Review of a minibinder against an Actinomycetota dehydratase

A methionine on one helix of the dehydratase from Actinomycetota bacterium sits where a strand and a helix of an 84-residue minibinder both meet the target.

Target sequence: MTLISYCDLHVGLELPAQEFVFTRVDLIKYAGASGDFNVIHWNERVATEVGLPSVIAHGMLTMGTVIRVVTDWLGDPGKITSYSARFTRPIPVPDSDEGATIKVTAKITELLENNQAVISILAIHNDVTVLAKTVVTVTLAS

Starting binder: DEPFRIKIEYDPKDPGTPTITMSGNSKFLKLMIIIDEILSGKGYSRETVERIFDEVLEELKKKGEDEDVEVVKKFLKALLRFLQ

Structure prediction before any mutation:
Amino acid sequence: MTLISYCDLHVGLELPAQEFVFTRVDLIKYAGASGDFNVIHWNERVATEVGLPSVIAHGMLTMGTVIRVVTDWLGDPGKITSYSARFTRPIPVPDSDEGATIKVTAKITELLENNQAVISILAIHNDVTVLAKTVVTVTLAS
Amino acid sequence: DEPFRIKIEYDPKDPGTPTITMSGNSKFLKLMIIIDEILSGKGYSRETVERIFDEVLEELKKKGEDEDVEVVKKFLKALLRFLQ
Repeated sequence: MTLISYCDLHVGLELPAQEFVFTRVDLIKYAGASGDFNVIHWNERVATEVGLPSVIAHGMLTMGTVIRVVTDWLGDPGKITSYSARFTRPIPVPDSDEGATIKVTAKITELLENNQAVISILAIHNDVTVLAKTVVTVTLAS
Repeated sequence: DEPFRIKIEYDPKDPGTPTITMSGNSKFLKLMIIIDEILSGKGYSRETVERIFDEVLEELKKKGEDEDVEVVKKFLKALLRFLQ
């Protein structure tokens, strides 16, 4: 049995944790592909002038990265029925090969009718929460 | 049959901490998640990507969402170049 079954879940079940890294090149690639060329994602002078700590990662890039903690576990992103992200801090991405590391954990917080489960995602950068109250709803097989 | 929604909420005094919610029509939600996953490094076949985009485009065309059709087409074109 390689598929996740609803009946095997319990509130508090932790999904496998993952780490992800953003580099300045990653942000440039995302800008080109998404069309989001807001200068705060590539120009340090402008980012710092508007009060940000540095160039920061795109919110949608972050969402598409951290959701892998759920979709790798599920095997099928089509089972996701809602996805809400609360960004609590910007994610500064240094001009370095090491980049910014995001540690992501997730757990089941609710079991609902019709084989639905609610998953809470937590993302940490440099021991600081950057995503909190981030919630994914999925529909599972029995 | 819920409509697909993207809701962005932020405080103008603190624009770096938005809340972004995607919900509703599972086909469009699936599309947006797949796009973001591919751009973050997860591989999907070109055929799978094209099939999912075609499904969403057909739904948008039926609803007369011409501006959204053009946006989705631009993302598909850019994404396919990335997947080469």

That methionine is M60. The binder's second strand pairs with target Y83, A85 and F87, while its first helix lies across target G64, I67 and I80. All structures here are predicted, and each outcome comes from comparing computed interfaces, not from measurement. Edits are always in the binder, and each mutant is compared with the parent sequence, the best design up to that point.

L29I+I33L+L39Q weakens the modelled interaction. In the parent sequence these first-helix positions touch target I80 and T81, I67 and I80, and Y30 and A33, respectively. The mutant cannot be placed reliably, so the cost of reshaping two nonpolar side chains cannot be separated from that of making a third polar.

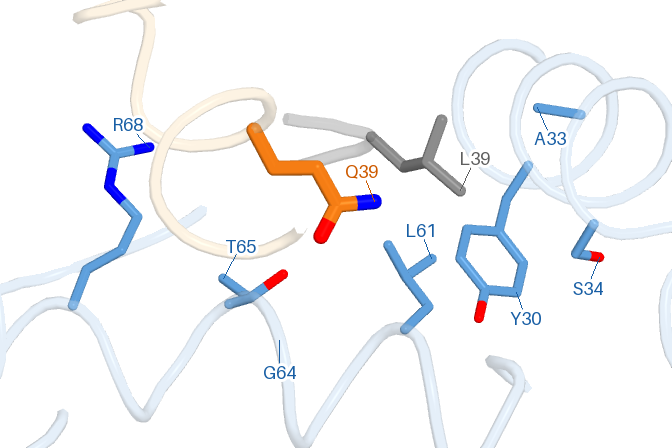
L39Q overlaid on the parent pose near target Y30 and A33, with the old side chain gray, the new one orange and target residues blue. The close-ups each come from a single predicted structure, whose polar contacts are dashed; the description keeps to bonds found in a majority of the models.

With I34V+L39N+S40Q, the modelled interaction also gets weaker. On the first helix, I34 normally rests on target P77, and S40 on target G64 and T65. Glutamine may be too bulky so near that helix, but the mutant's position is uncertain, and the other edits also trim nonpolar surface.

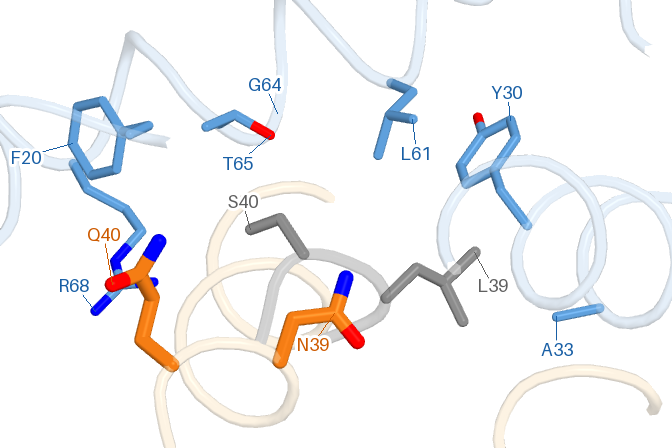
L39N+S40Q overlaid on the parent pose near target Y30, A33, G64 and T65.

P18V+M22L+K42R strengthens the modelled interaction and becomes the parent sequence. Both strand positions keep their backbone hydrogen bonds, although V18 stops packing against target F87 and L22 shifts its packing from target M60 and Y83 to M63. In a loop, R42 retains the salt bridge to target D72 and adds a hydrogen bond to T71, while binder D14 gains a salt bridge to target R86. Any of the edits could be responsible.

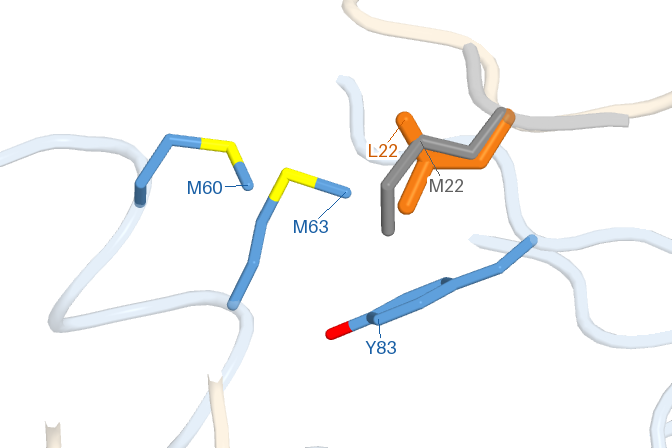
M22L beside target M60, M63 and Y83.

The modelled interaction gets weaker with L22F+D36N+R51K. In the parent sequence, first-helix D36 hydrogen-bonds to target Y30 and the backbone of G64, while second-helix R51 has no lasting contact. Phenylalanine at 22 might crowd target M63, but there is no dependable structure to check.

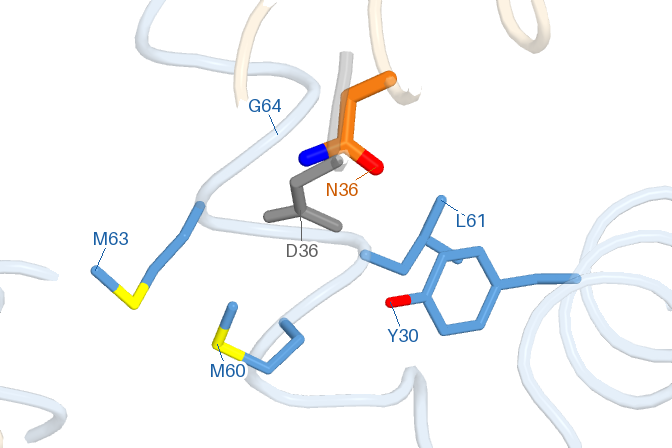
D36N overlaid on the parent pose near target Y30, M60 and G64.

L22A+D36N+L39M likewise gives a weaker modelled interaction, with no clear placement. Alanine removes most of the side chain that meets target M63, and methionine replaces the leucine against target Y30, A33 and S34. D36N is shared with the previous mutant, but neither isolates it.

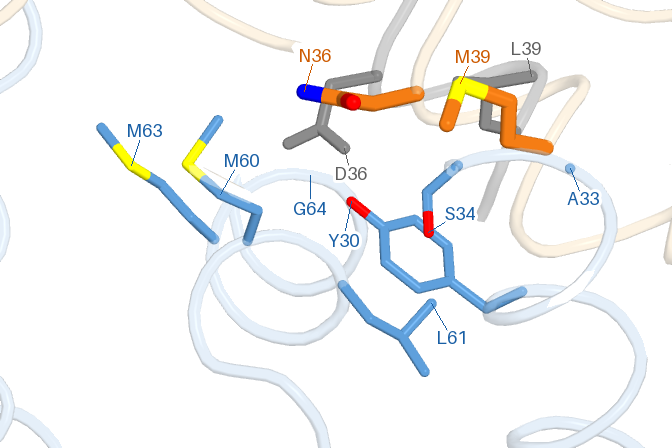
D36N+L39M beside target Y30, A33, M60 and G64.

D36L makes the modelled interaction stronger and is carried forward. Leucine gives up the aspartate's hydrogen bonds, stays against target M60 and G64, and also reaches M63. Binder I20 now touches target M60, and binder I33 touches target Y83. The likely reason is that a methionine-lined patch accommodates a hydrocarbon more readily than a charge, which must shed water to enter.

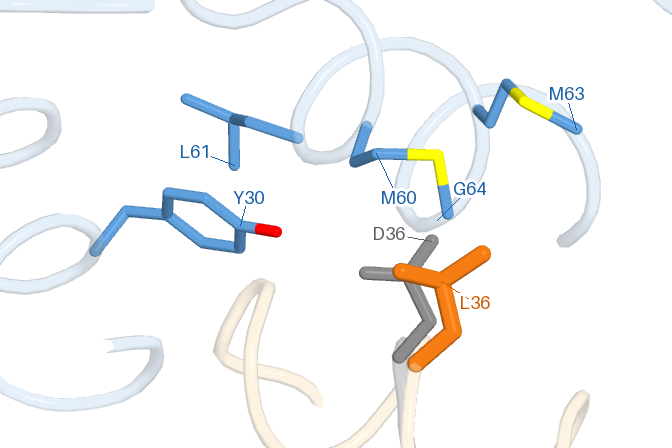
D36L among target Y30, M60, M63 and G64.

I20V leaves the modelled interaction about the same and is not kept. The shorter strand residue loses target M60 but still meets M63 and F87 and bonds to the backbone of A85, which appears to suffice. Binder I33 also loses touch with target I80.

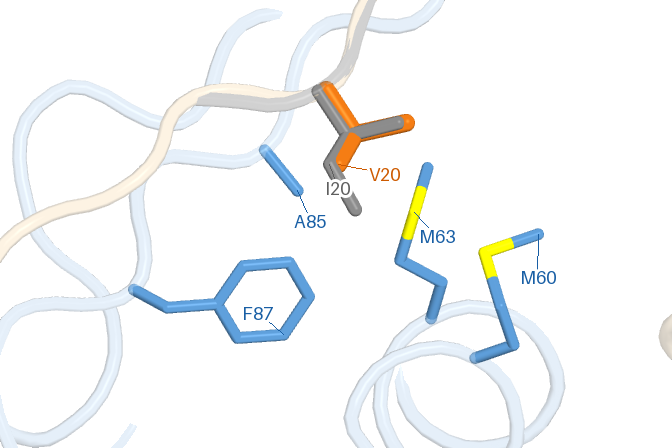
I20V beside target M60, M63, A85 and F87.

With E37K, the modelled interaction gets far weaker. This first-helix position still touches target I67 and hydrogen-bonds to T71, but no longer packs against T71. Binder L36 also loses target M63 and G64, and new salt bridges elsewhere do not compensate. A plausible cause is that a positive charge near target R68 unsettles the helix.

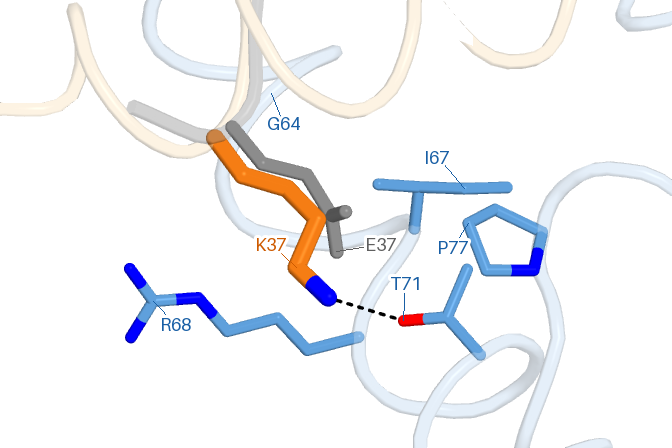
E37K near target I67, R68 and T71.

T17I+S40A+I52Y yields a stronger modelled interaction and becomes the parent sequence. Loop residue 17 moves from target T88 to R86, whose salt bridge passes from binder D14 to D11. A40 stays against target G64 without the serine's hydrogen bonds, and Y52 brings the second helix onto target P77. Binder K30 gains target D76 and P77, although binder I33 and L36 lose some packing. The gain cannot be assigned to one edit.

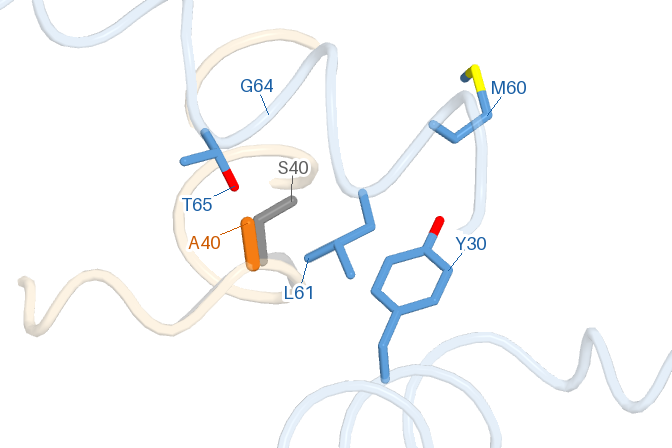
S40A beside target L61, G64 and T65.

I17S+L22A+L36N weakens the modelled interaction greatly, leaving no trustworthy pose. The edits replace the nonpolar side chains that meet target R86, M63 and M60, respectively, with smaller or polar ones. This fits a need for hydrophobic cover over the methionines, without showing which loss matters most.

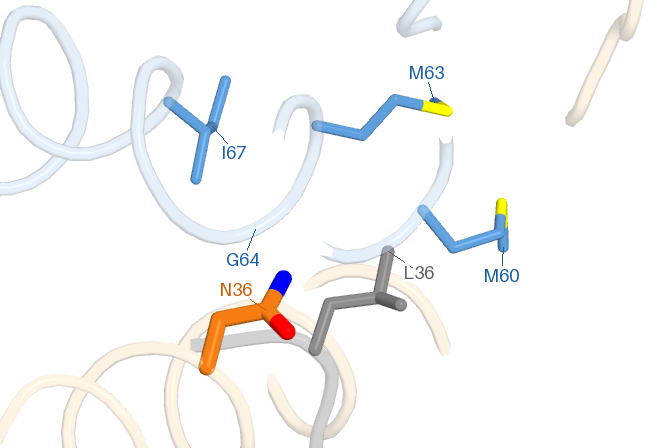
L36N overlaid on the parent pose near target M60, M63 and G64.

The modelled interaction gets stronger with I6M+L39K, and both edits are kept. M6 reaches from the first strand to target M60, where isoleucine makes no steady contact. K39 loses target S34 but still lies against Y30 and A33, presumably through its hydrocarbon stem. Binder L36 regains target M63 and G64, while binder I33 loses target Y83. Either edit may supply the benefit.

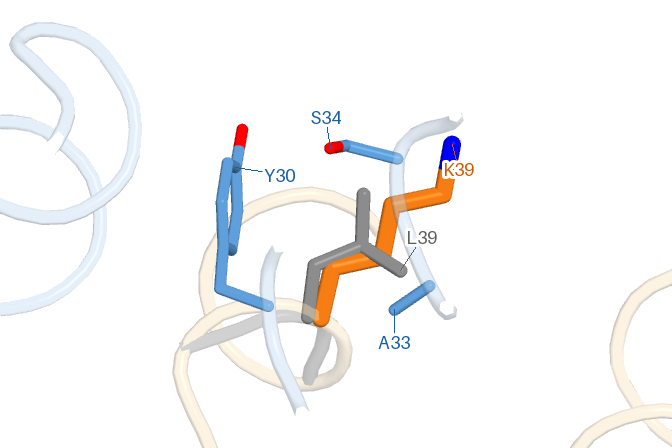
L39K beside target Y30, A33 and S34.

I20V, tried on this new parent sequence, again makes little difference to the modelled interaction and is set aside. As before, valine gives up target M60 while preserving the strand pairing and the contacts with target M63 and F87.

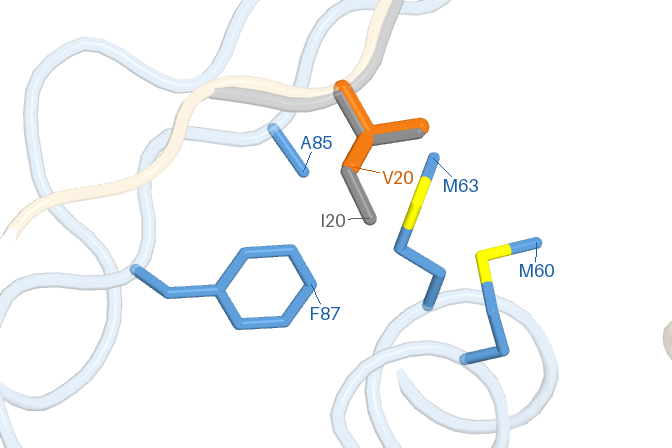
I20V among target M60, M63, A85 and F87.

Under F82L the modelled interaction holds roughly steady, so the parent sequence stands. Either side chain touches target A33 from the third helix, suggesting that this contact needs no aromatic ring.

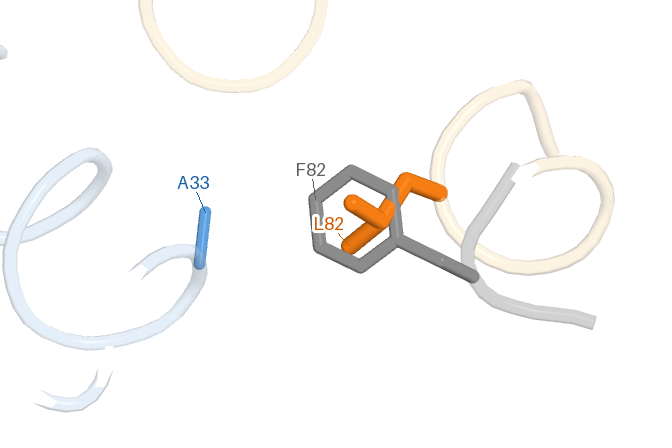
F82L next to target A33.

E47K leaves the modelled interaction essentially unchanged and is not adopted. Neither residue at this second-helix position engages the target consistently, which probably explains why a charge reversal is tolerated here.

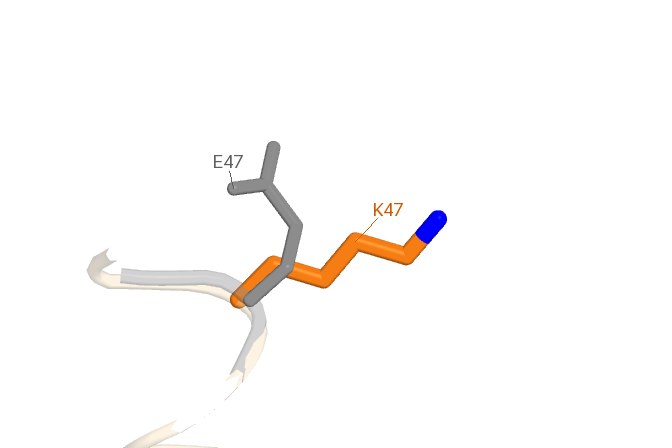
E47K, with no target residue near enough to draw.

D11W+I20S+L29Y makes the modelled interaction much weaker. Tryptophan removes the loop's salt bridge to target R86. S20 keeps its backbone bond and touches target M63, but loses M60 and F87, while Y29 adds target S82 to its contacts. The lost charge pair and a polar residue in a hydrophobic patch are both reasonable suspects, though tyrosine may contribute.

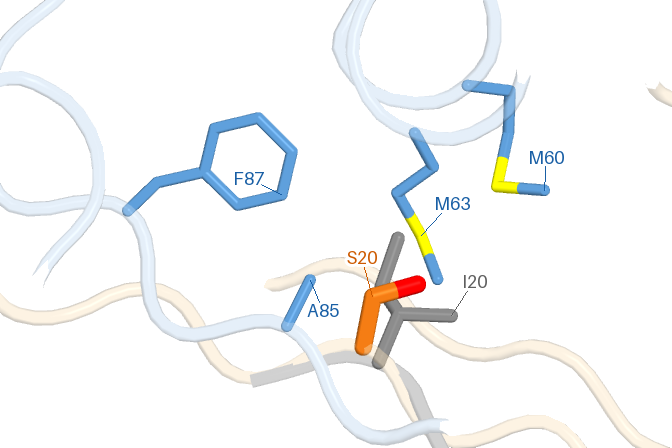
I20S beside target M60, M63, A85 and F87.

I20V+K30R+R46K strengthens the modelled interaction and is retained. On the first helix, R30 keeps the lysine's salt bridge to target D76 and its packing against P77 and G78. Second-helix position 46 has no stable contact before or after, and binder V20 and M6 both lose target M60. The contacts do not explain the gain.

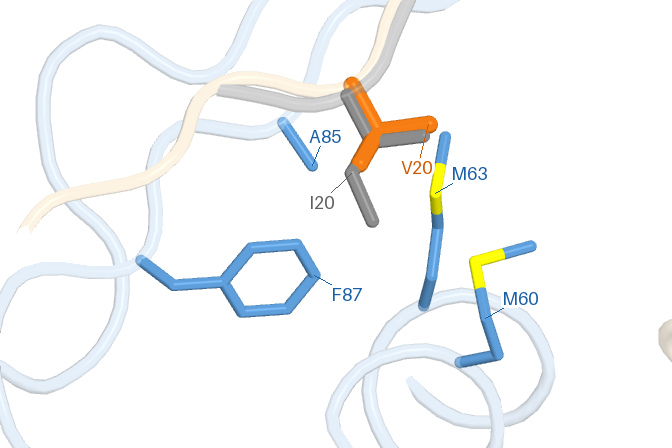
I20V near target M60, M63, A85 and F87.

This last mutant is the best design overall, with a confidently predicted interface and a modelled interaction far stronger than at the start.

Final binder: DEPFRMKIEYDPKDPGIVTVTLSGNSKFLRLMIIILEIKAGRGYSKETVERYFDEVLEELKKKGEDEDVEVVKKFLKALLRFLQ

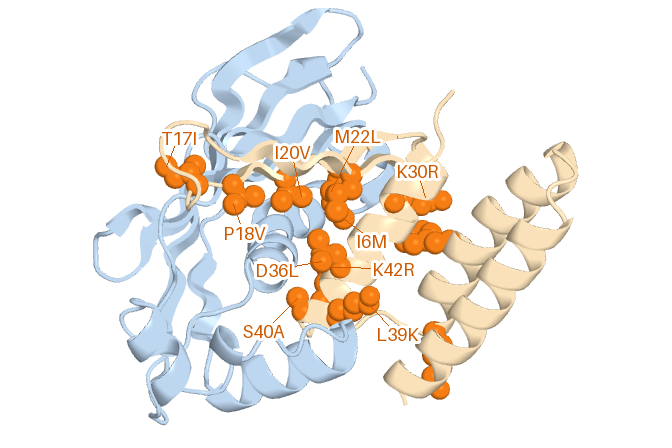
The final complex, with the target pale blue, the binder pale orange and side chains that differ from the start as orange spheres.

The predictions favor a binder that pairs strand positions 18, 20 and 22 with the backbone of target F87, A85 and Y83, and covers target M60 and M63 with aliphatic side chains. Leucine at binder position 36 has the clearest support. Isoleucine or valine serves at 20, and leucine at 22 is supported only in combination.

Around that core, the favored binder has nonpolar residues at 29, 33, 34 and 52 against target I80 and P77, a small residue at 40 facing target G64, and lysine at 39 along target Y30. It keeps glutamate at 37 by target T71, and pairs binder D11, R30 and R42 with target R86, D76 and D72, respectively. The predictions argue most directly against lysine at 37. Less certainly, since these edits come in groups, they disfavor serine at 20, alanine or phenylalanine at 22, asparagine at 36 and glutamine at 40.